# Fitting a nanobody to a helical face of a bacterial DNA cytosine methyltransferase

A surface rich in alanine gives a binder little to grip. This site on a bacterial DNA cytosine methyltransferase presented small methyl groups and exposed backbone, bordered by lysines and an aspartate, so a nanobody had to cover a shallow nonpolar patch while accommodating the polar groups around it. All structures and effects of mutation described here were inferred from computational predictions, and none was measured.

Target sequence: MKPILIGCEESQTICKAFRAAGFQAYSCDLLPTRGYPEWHYQANIMDVIPTRQWGLIILHPVCTAMAVSGNRWYGRGMPLHHKREQAIAWTVKLWELAKKHGNRVALENPVSVIFKHLPNVFYLQPHDHGHGETKKTGFALHNLEPLKPTNKVTGREQRIWKMPPSGTRKRDRSATYPGVAAAIVDQWGKCLI

Starting nanobody: DVQLQESGGGSVQAGGSLTLSCTASGLIVSISTLGWYRQAPGKERELIATIASGGVTNYKDSVQGRFIITRDNTGDNTKSTVTLQMNRLKPEDTAVYYCNTYNLVTQKRTWGQGTRVTVSS

Backbone model:
Amino acid sequence: MKPILIGCEESQTICKAFRAAGFQAYSCDLLPTRGYPEWHYQANIMDVIPTRQWGLIILHPVCTAMAVSGNRWYGRGMPLHHKREQAIAWTVKLWELAKKHGNRVALENPVSVIFKHLPNVFYLQPHDHGHGETKKTGFALHNLEPLKPTNKVTGREQRIWKMPPSGTRKRDRSATYPGVAAAIVDQWGKCLI
Amino acid sequence: DVQLQESGGGSVQAGGSLTLSCTASGLIVSISTLGWYRQAPGKERELIATIASGGVTNYKDSVQGRFIITRDNTGDNTKSTVTLQMNRLKPEDTAVYYCNTYNLVTQKRTWGQGTRVTVSS
């Protein structure tokens, strides 16, 4: 079984979910993880991807300059627009590198201009996977099918899942929702068996 | 907190079969990853089989094709039963078998008390 790489993930939310299911998963981030350092590359994702052939690469690149919520600073004609162009170029380069070294690739961002430049895009809302949150997340895919909706949480448990992933720490704000992580392990992990 | 109830261990001759069962109860256990570990005398605890919330399974190579893990999520997301069907048992399968859960919401593992399996030649 080829290993899994989760790029730009200091939280290890997806990495740990795959590990619990018996997959050989690693995380990568410039920041250290609070999870298991033995499964973490504290390094530039561009240096880690070419070190081996990966069965699955999932990437969470920085979205600051590319998210549509930032159009008033980074949009066409705005003073920081050049930073958006640089972020797009870097992210496309990351995507092409990942396709070269990964059998299956997914790249996640919020609603973002990057998806005009990447193929096979789909959007999900966390509530489709049991959470109370409806903010869209986009994925570009290579050799993967879009995630299908999974079980929804009802009753008292629904209140726990309506909160975003960790609001107590800046690093944890980008952590994947547990229901989305479960869907990733089940639906994309199946492709590696 | 997740509560685990294990059953099904015992003694059997080589070539025989046993079924282990574990019921997990607790917060949103329906999305937990369930699994079985074992620990032979004098050895480290090792992962044998896992089953994710949507049914994706993984097996240690030494049990692949002999052991079958299944799960049934009952009720309203608070109860899951995981079963390990162990076929063509060998003396080297003798160990204490532990049910395990990994809760994706809390990112916490919970272990069962252990069930002894003895396979005689």

Residues are numbered sequentially along each chain, without an antibody numbering scheme. In the starting model, CDR1 reached target Ile160, Trp161 and Pro178, CDR2 bridged target Ala21 and Asp186, and CDR3 lay across the helices bearing target Ala17 and Ala182. Each mutant was made from, and compared with, the best design up to that point, called the parent.

## Nonpolar contacts around target Pro178

L104R replaced a CDR3 leucine that rested on target Ala17, Ala181 and Ala182. Once it was introduced, the predicted interaction weakened sharply. The nanobody could no longer be placed with confidence, probably because alanine methyl groups cannot compensate a buried charge.

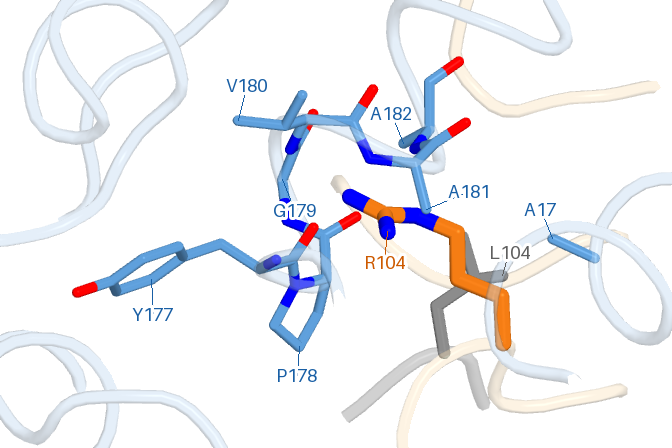
L104R beside target Ala17, Ala181 and Ala182, with the old side chain in gray, the new one in orange and target residues in blue. Throughout, dashed lines are the polar contacts of just the one model drawn; only those that persist from model to model count as bonds in the text.

Binder Ile31, in CDR1, lay against target Trp161 and Pro178. For I31T, predicted binding was far lower. No reliable complex emerged, which suggested that the smaller, more polar threonine was a poor partner for these rings.

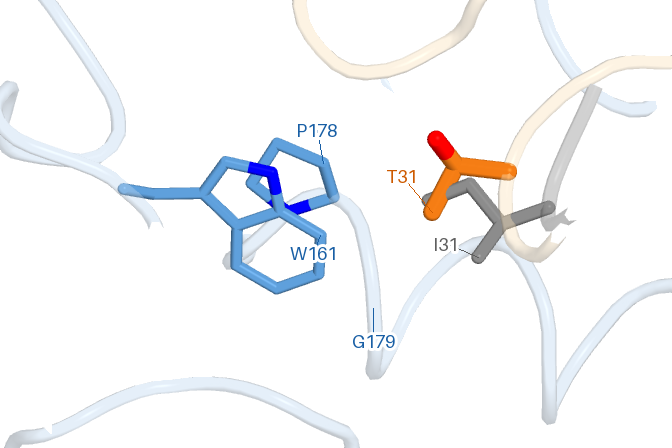
I31T with target Trp161, Pro178 and Gly179.

## CDR2 and the edges of the site

Binder Asn58 formed a hydrogen bond to the backbone of target Ala21. When N58T was introduced into the parent, modelled binding improved. Threonine kept that bond and added packing against target Phe23, while the backbone of binder Val56 gained a hydrogen bond to target Asp186. A hydroxyl paired with a methyl group apparently suited this partly polar edge, and the mutant became the parent.

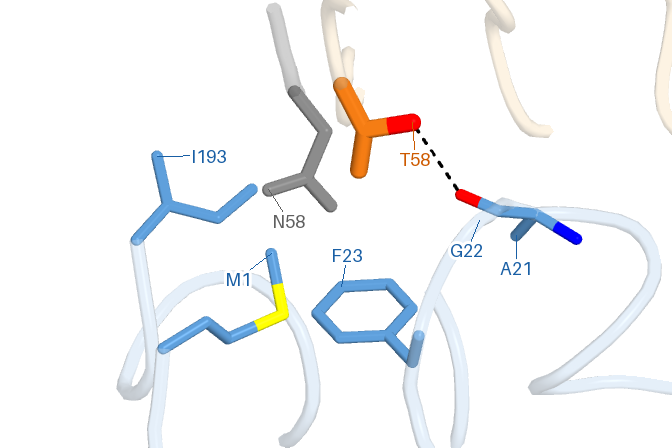
N58T with target Ala21, Gly22 and Phe23.

T33V, G55A and Q107L were made together. Binder Thr33 had touched target Ala21, the Gly55 backbone had bonded to target Asp186, and Gln107 had hydrogen-bonded to target Thr13 and Lys16. The computed effect on binding was strongly unfavorable. The pose became uncertain; leucine's inability to replace glutamine's hydrogen bonds was one plausible cause among the three changes.

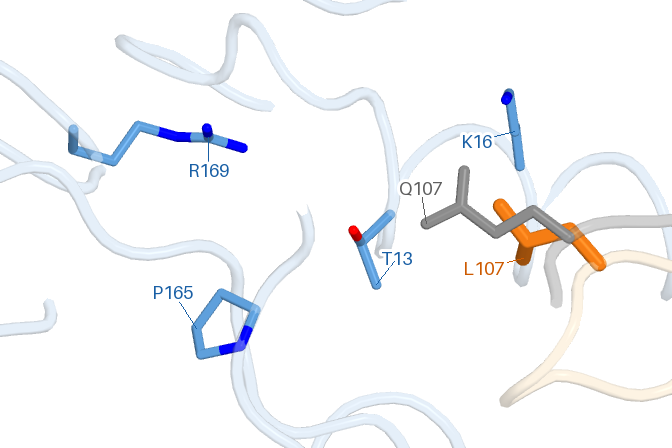
Q107L with target Thr13 and Lys16.

The next mutant combined S53A, T57L and T58W. Binder Ser53 had hydrogen-bonded to target Asp186, Thr57 had grazed target Ile193, and Thr58 had engaged target Ala21 and Phe23. With these mutations present, the nanobody's hold was predicted to loosen greatly. Ala53 lost the hydrogen bond, Leu57 remained peripheral, and Trp58 shifted its packing and hydrogen bond to target Gly22. Either the missing serine hydroxyl or the bulky indole could have been responsible.

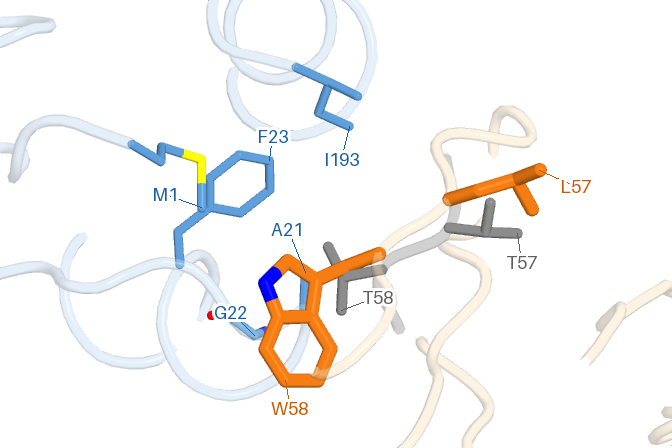
T58W and T57L with target Ala21, Gly22, Phe23 and Ile193.

L27I and T57P altered two outlying binder residues: Leu27 had no persistent contact in this parent, and Thr57 only brushed target Ile193. Once both were introduced, the modelled interaction weakened severely, leaving no dependable pose. The contacts did not explain this, although proline may have disturbed the CDR2 backbone.

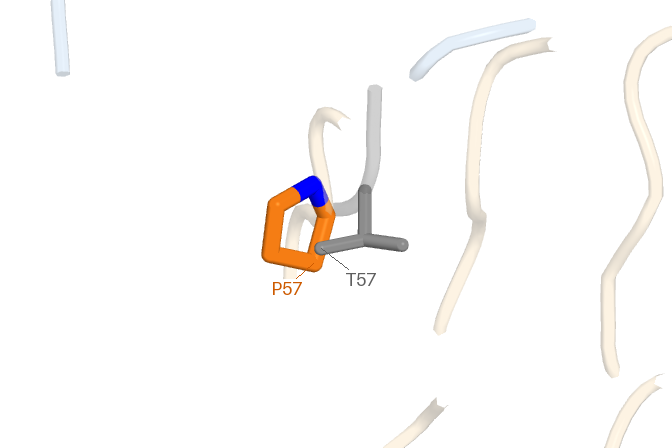
T57P, with no target residue near enough to be drawn.

## The alanine-rich helices and their polar border

G55L and L104Y changed the binder glycine whose backbone bonded to target Asp186 and the leucine covering target Ala17, Ala181 and Ala182. For this pair, computed binding was much lower. Tyr104 retained target Ala17 and Ala182 but lost Ala181, and neither binder Leu55 nor Val56 made a backbone bond to the aspartate. The turn may have needed glycine's flexibility, or the flat ring may have fitted the alanines poorly.

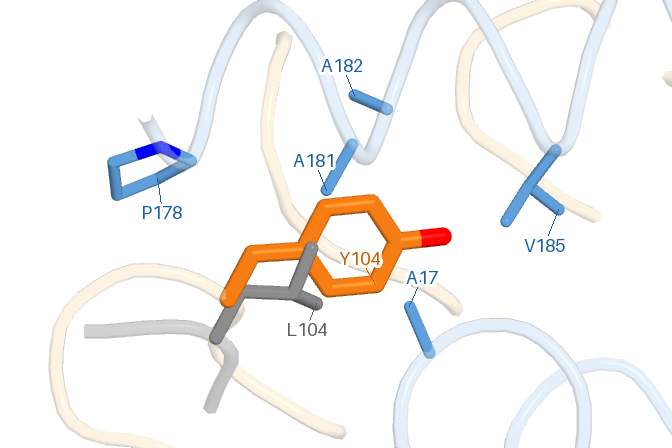
L104Y with target Ala17, Ala181 and Ala182.

T33M and G55K put long side chains where the binder had met target Ala21 and Asp186, respectively. When they were introduced into the parent, predicted binding declined steeply. No trustworthy arrangement was found. Crowding by methionine or strain in the glycine turn could have outweighed any attraction between lysine and aspartate.

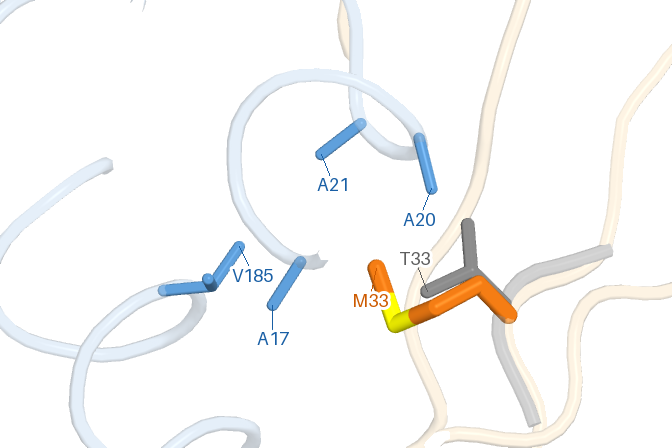
T33M with target Ala17, Ala20 and Ala21.

T50Y replaced a binder threonine that both pressed against target Ala21 and hydrogen-bonded to its backbone. The predicted effect on binding was highly unfavorable. The complex was left poorly defined, presumably because tyrosine was too large for so close an approach to the helix.

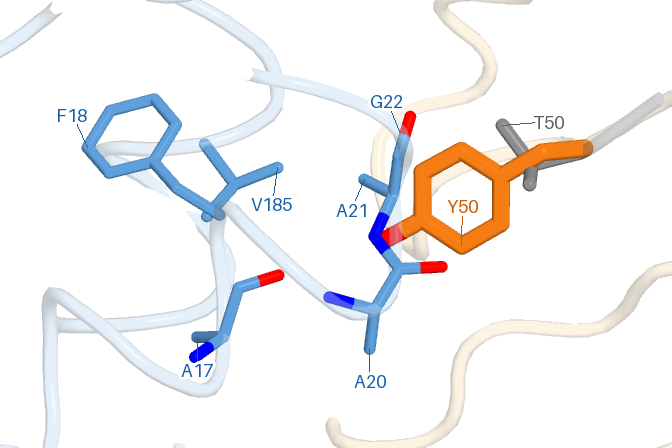
T50Y with target Ala20, Ala21 and Gly22.

Q107I removed the binder amide that bonded to target Thr13 and Lys16. With isoleucine there, the nanobody's grip was expected to loosen markedly. As with the earlier mutant carrying leucine here, no convincing pose remained, suggesting that this position needed a hydrogen-bonding side chain.

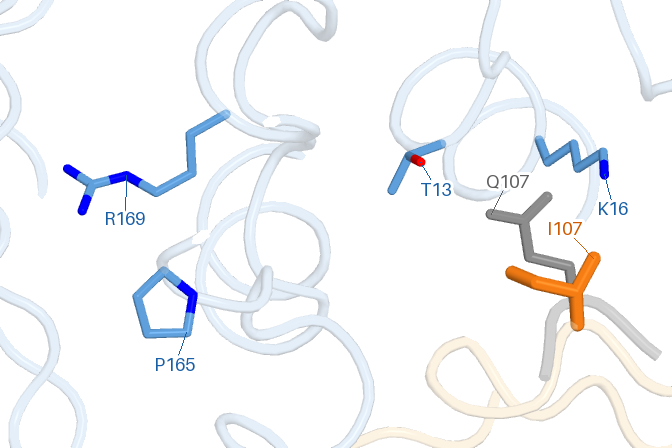
Q107I with target Thr13 and Lys16.

G54S, T57N and L104V affected, respectively, a backbone bond to target Asp186, a glancing contact with target Ile193, and the packing over target Ala17, Ala181 and Ala182. Once they were introduced, the computed interaction weakened greatly and its geometry became uncertain. Valine may have been too short to span the alanines, but its effect was not isolated.

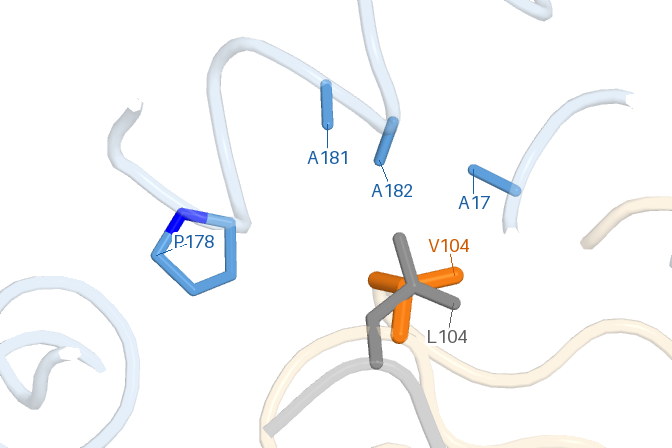
L104V with target Ala17, Pro178, Ala181 and Ala182.

## Target Trp161 and Asp186

I31L was paired with A52T. In the parent, binder Ile31 contacted target Ile160 and Pro178, while Ala52 scarcely reached target Val185 and Asp186. For this mutant, predicted binding was higher. Leu31 settled against target Trp161, and Thr52 hydrogen-bonded to Asp186. Binder Gly55 and Val56 gave up their backbone bonds to that aspartate, and Leu104 lost target Ala17. The new hydroxyl, the reshaped CDR1 contact or both apparently outweighed these losses, and both mutations were carried forward.

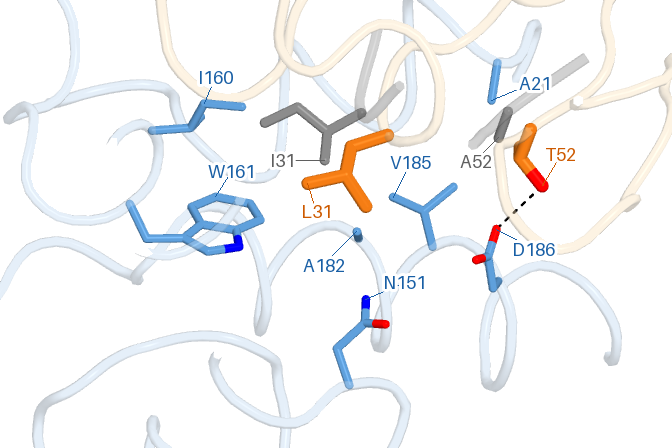
I31L and A52T with target Ile160, Trp161, Val185 and Asp186.

L31R and T52L then replaced these new partners of target Trp161 and Asp186. When they entered the parent, modelled binding declined sharply. Arg31 stayed against the tryptophan and bonded to the backbone of target Asn151, and binder Ile28 gained contact with target Glu157. Leu52, however, exchanged the aspartate bond for packing against target Ala21 and Val185, while binder Thr33 lost target Ala20 and Val56 lost Asp186. The added contacts seemingly could not repay the disruption around the aspartate.

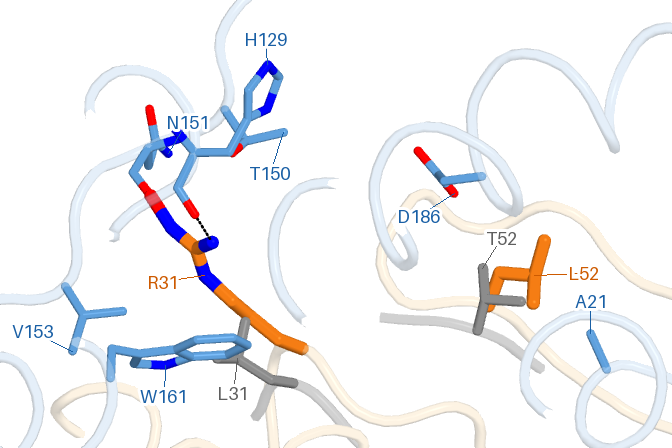
L31R and T52L with target Ala21, Asn151, Trp161 and Asp186.

T52N alone exchanged the binder hydroxyl that bonded to target Asp186 for an amide. Its computed effect on binding was strongly unfavorable, and the nanobody had no well-defined placement. Since asparagine can also donate hydrogen bonds, threonine's reach and branched shape probably mattered as well as its polarity.

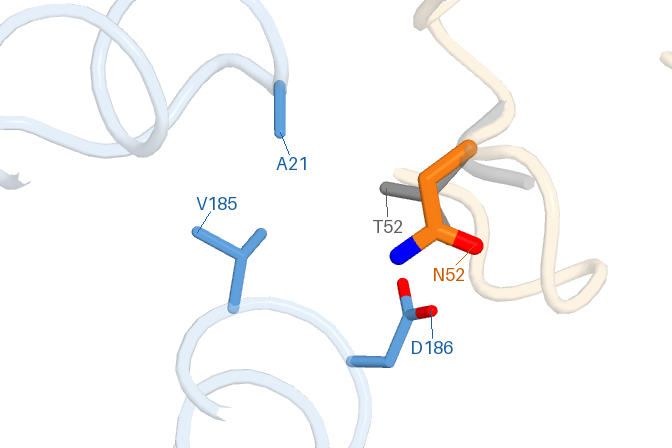
T52N with target Ala21, Val185 and Asp186.

## The helix end from target Ala20 to Phe23

T50S and R109E changed binder Thr50, which packed against and bonded to target Ala21, and Arg109, which leaned on target Ala20. With both present, the predicted hold loosened drastically, and no credible pose was obtained. Losing threonine's methyl group or reversing the charge beside the alanine patch might each have contributed.

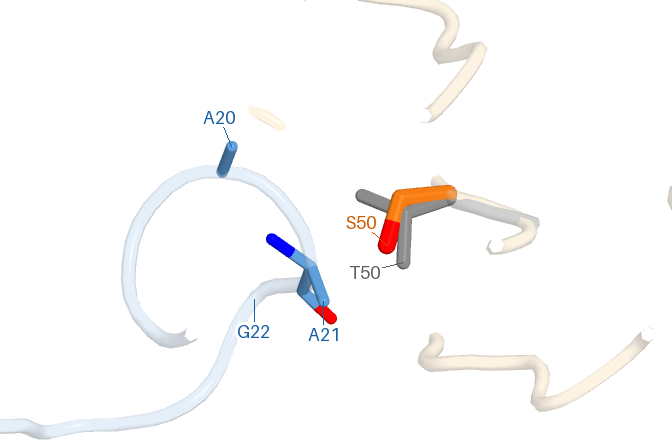
T50S with target Ala20, Ala21 and Gly22.

L31I and T58N restored two starting residues, replacing the binder leucine on target Trp161 and the threonine on target Ala21 and Phe23. Once they were introduced, the predicted interaction weakened. Ile31 touched target Ile160, and Asn58 kept the Ala21 bond but lay against target Gly22 instead of Phe23. A new hydrogen bond from binder Ser30 to target Glu157 did not make up the difference. This agreed with the earlier benefit of Thr58, although the share of position 31 remained unresolved.

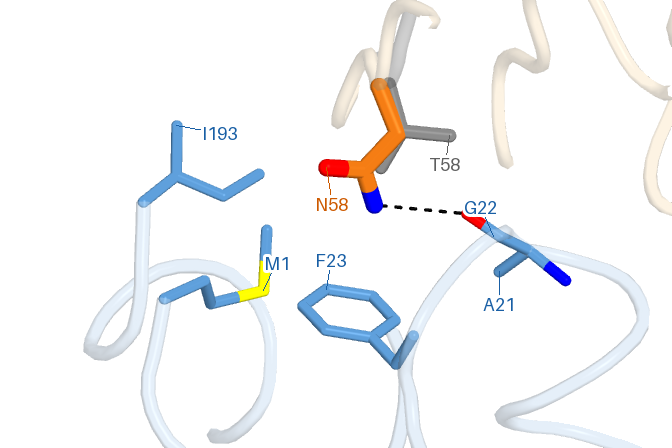
T58N with target Ala21, Gly22 and Phe23.

T33I, G54K and R109Y spanned all three loops. Binder Thr33 had covered target Ala20 and Ala21, the Gly54 backbone had bonded to target Asp186, and Arg109 had touched Ala20. For this combination, modelled binding was higher. Ile33 and Tyr109 kept their predecessors' partners, while Lys54 lay against the aspartate without the backbone bond. Better nonpolar coverage of the alanines and a complementary charge near Asp186 were both plausible explanations, though no single mutation could be credited. All three passed into the parent.

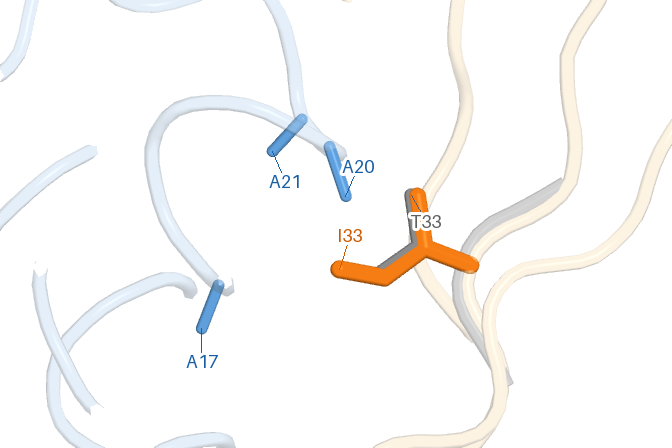
T33I with target Ala17, Ala20 and Ala21.

S30A, I33K and T58S altered a binder serine that skimmed target Ala182, the isoleucine over target Ala20 and Ala21, and the threonine at target Ala21 and Phe23. When they were introduced, predicted binding declined steeply, and the complex could not be modelled reliably. Lysine probably brought a charge onto the alanines, and serine lacked the methyl group likely to favor contact with Phe23.

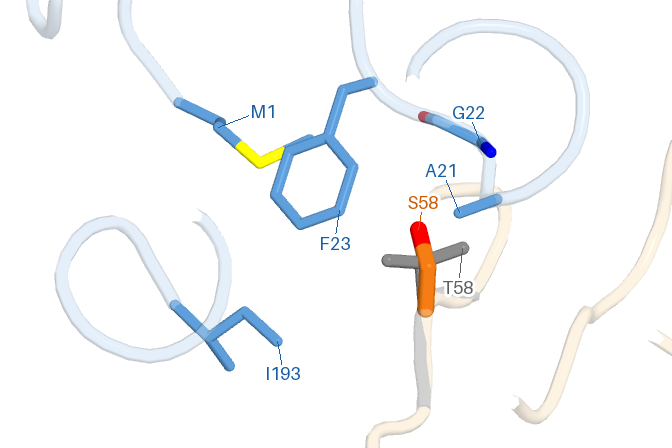
T58S with target Ala21, Gly22 and Phe23.

## The interface as a whole

The best design carried I31L, T33I, A52T, G54K, N58T and R109Y. Its interface was modelled with confidence, and its predicted binding was far better than that of the starting nanobody.

Its sequence was: DVQLQESGGGSVQAGGSLTLSCTASGLIVSLSILGWYRQAPGKERELIATITSKGVTTYKDSVQGRFIITRDNTGDNTKSTVTLQMNRLKPEDTAVYYCNTYNLVTQKYTWGQGTRVTVSS

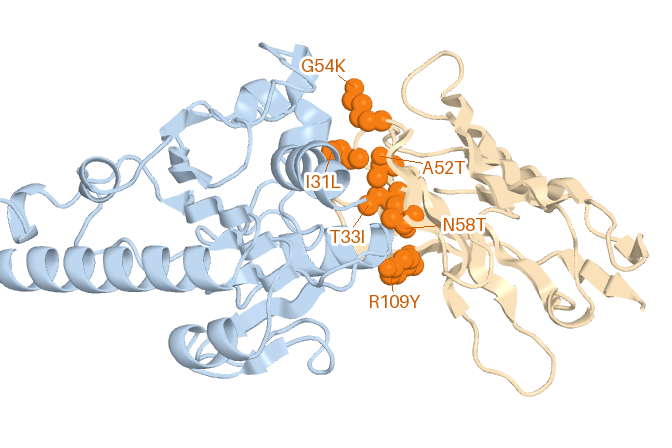
The whole final complex, with the target in pale blue, the nanobody in pale orange and side chains that differ from the start as orange spheres.

The predictions favored a binder that covered the target's alanines with nonpolar or aromatic side chains. Binder Ile33, Tyr102 and Tyr109 gathered around target Ala20, and Leu104 covered target Ala181 and Ala182. Aliphatic residues extended this surface, with binder Leu31 and Val105 on target Pro178 in the final model and Ile28 on target Ile160.

At the border, the predictions favored closely fitted polar groups: threonines at binder positions 50 and 58 for the backbone of target Ala21, the latter also reaching Phe23, a threonine at 52 for target Asp186, and glutamine at 107 for target Thr13 and Lys16. Binder Lys54 and Val56 completed the packing around the aspartate.

The clearest changes to avoid in the binder, each predicted to be costly alone, were a positive charge at 104, a small polar residue at 31, a large ring at 50, an amide at 52 and a nonpolar side chain at 107. Every mutant that replaced binder Gly55 or Thr57 also fared poorly, but always alongside other mutations, so the case for keeping those two was less certain.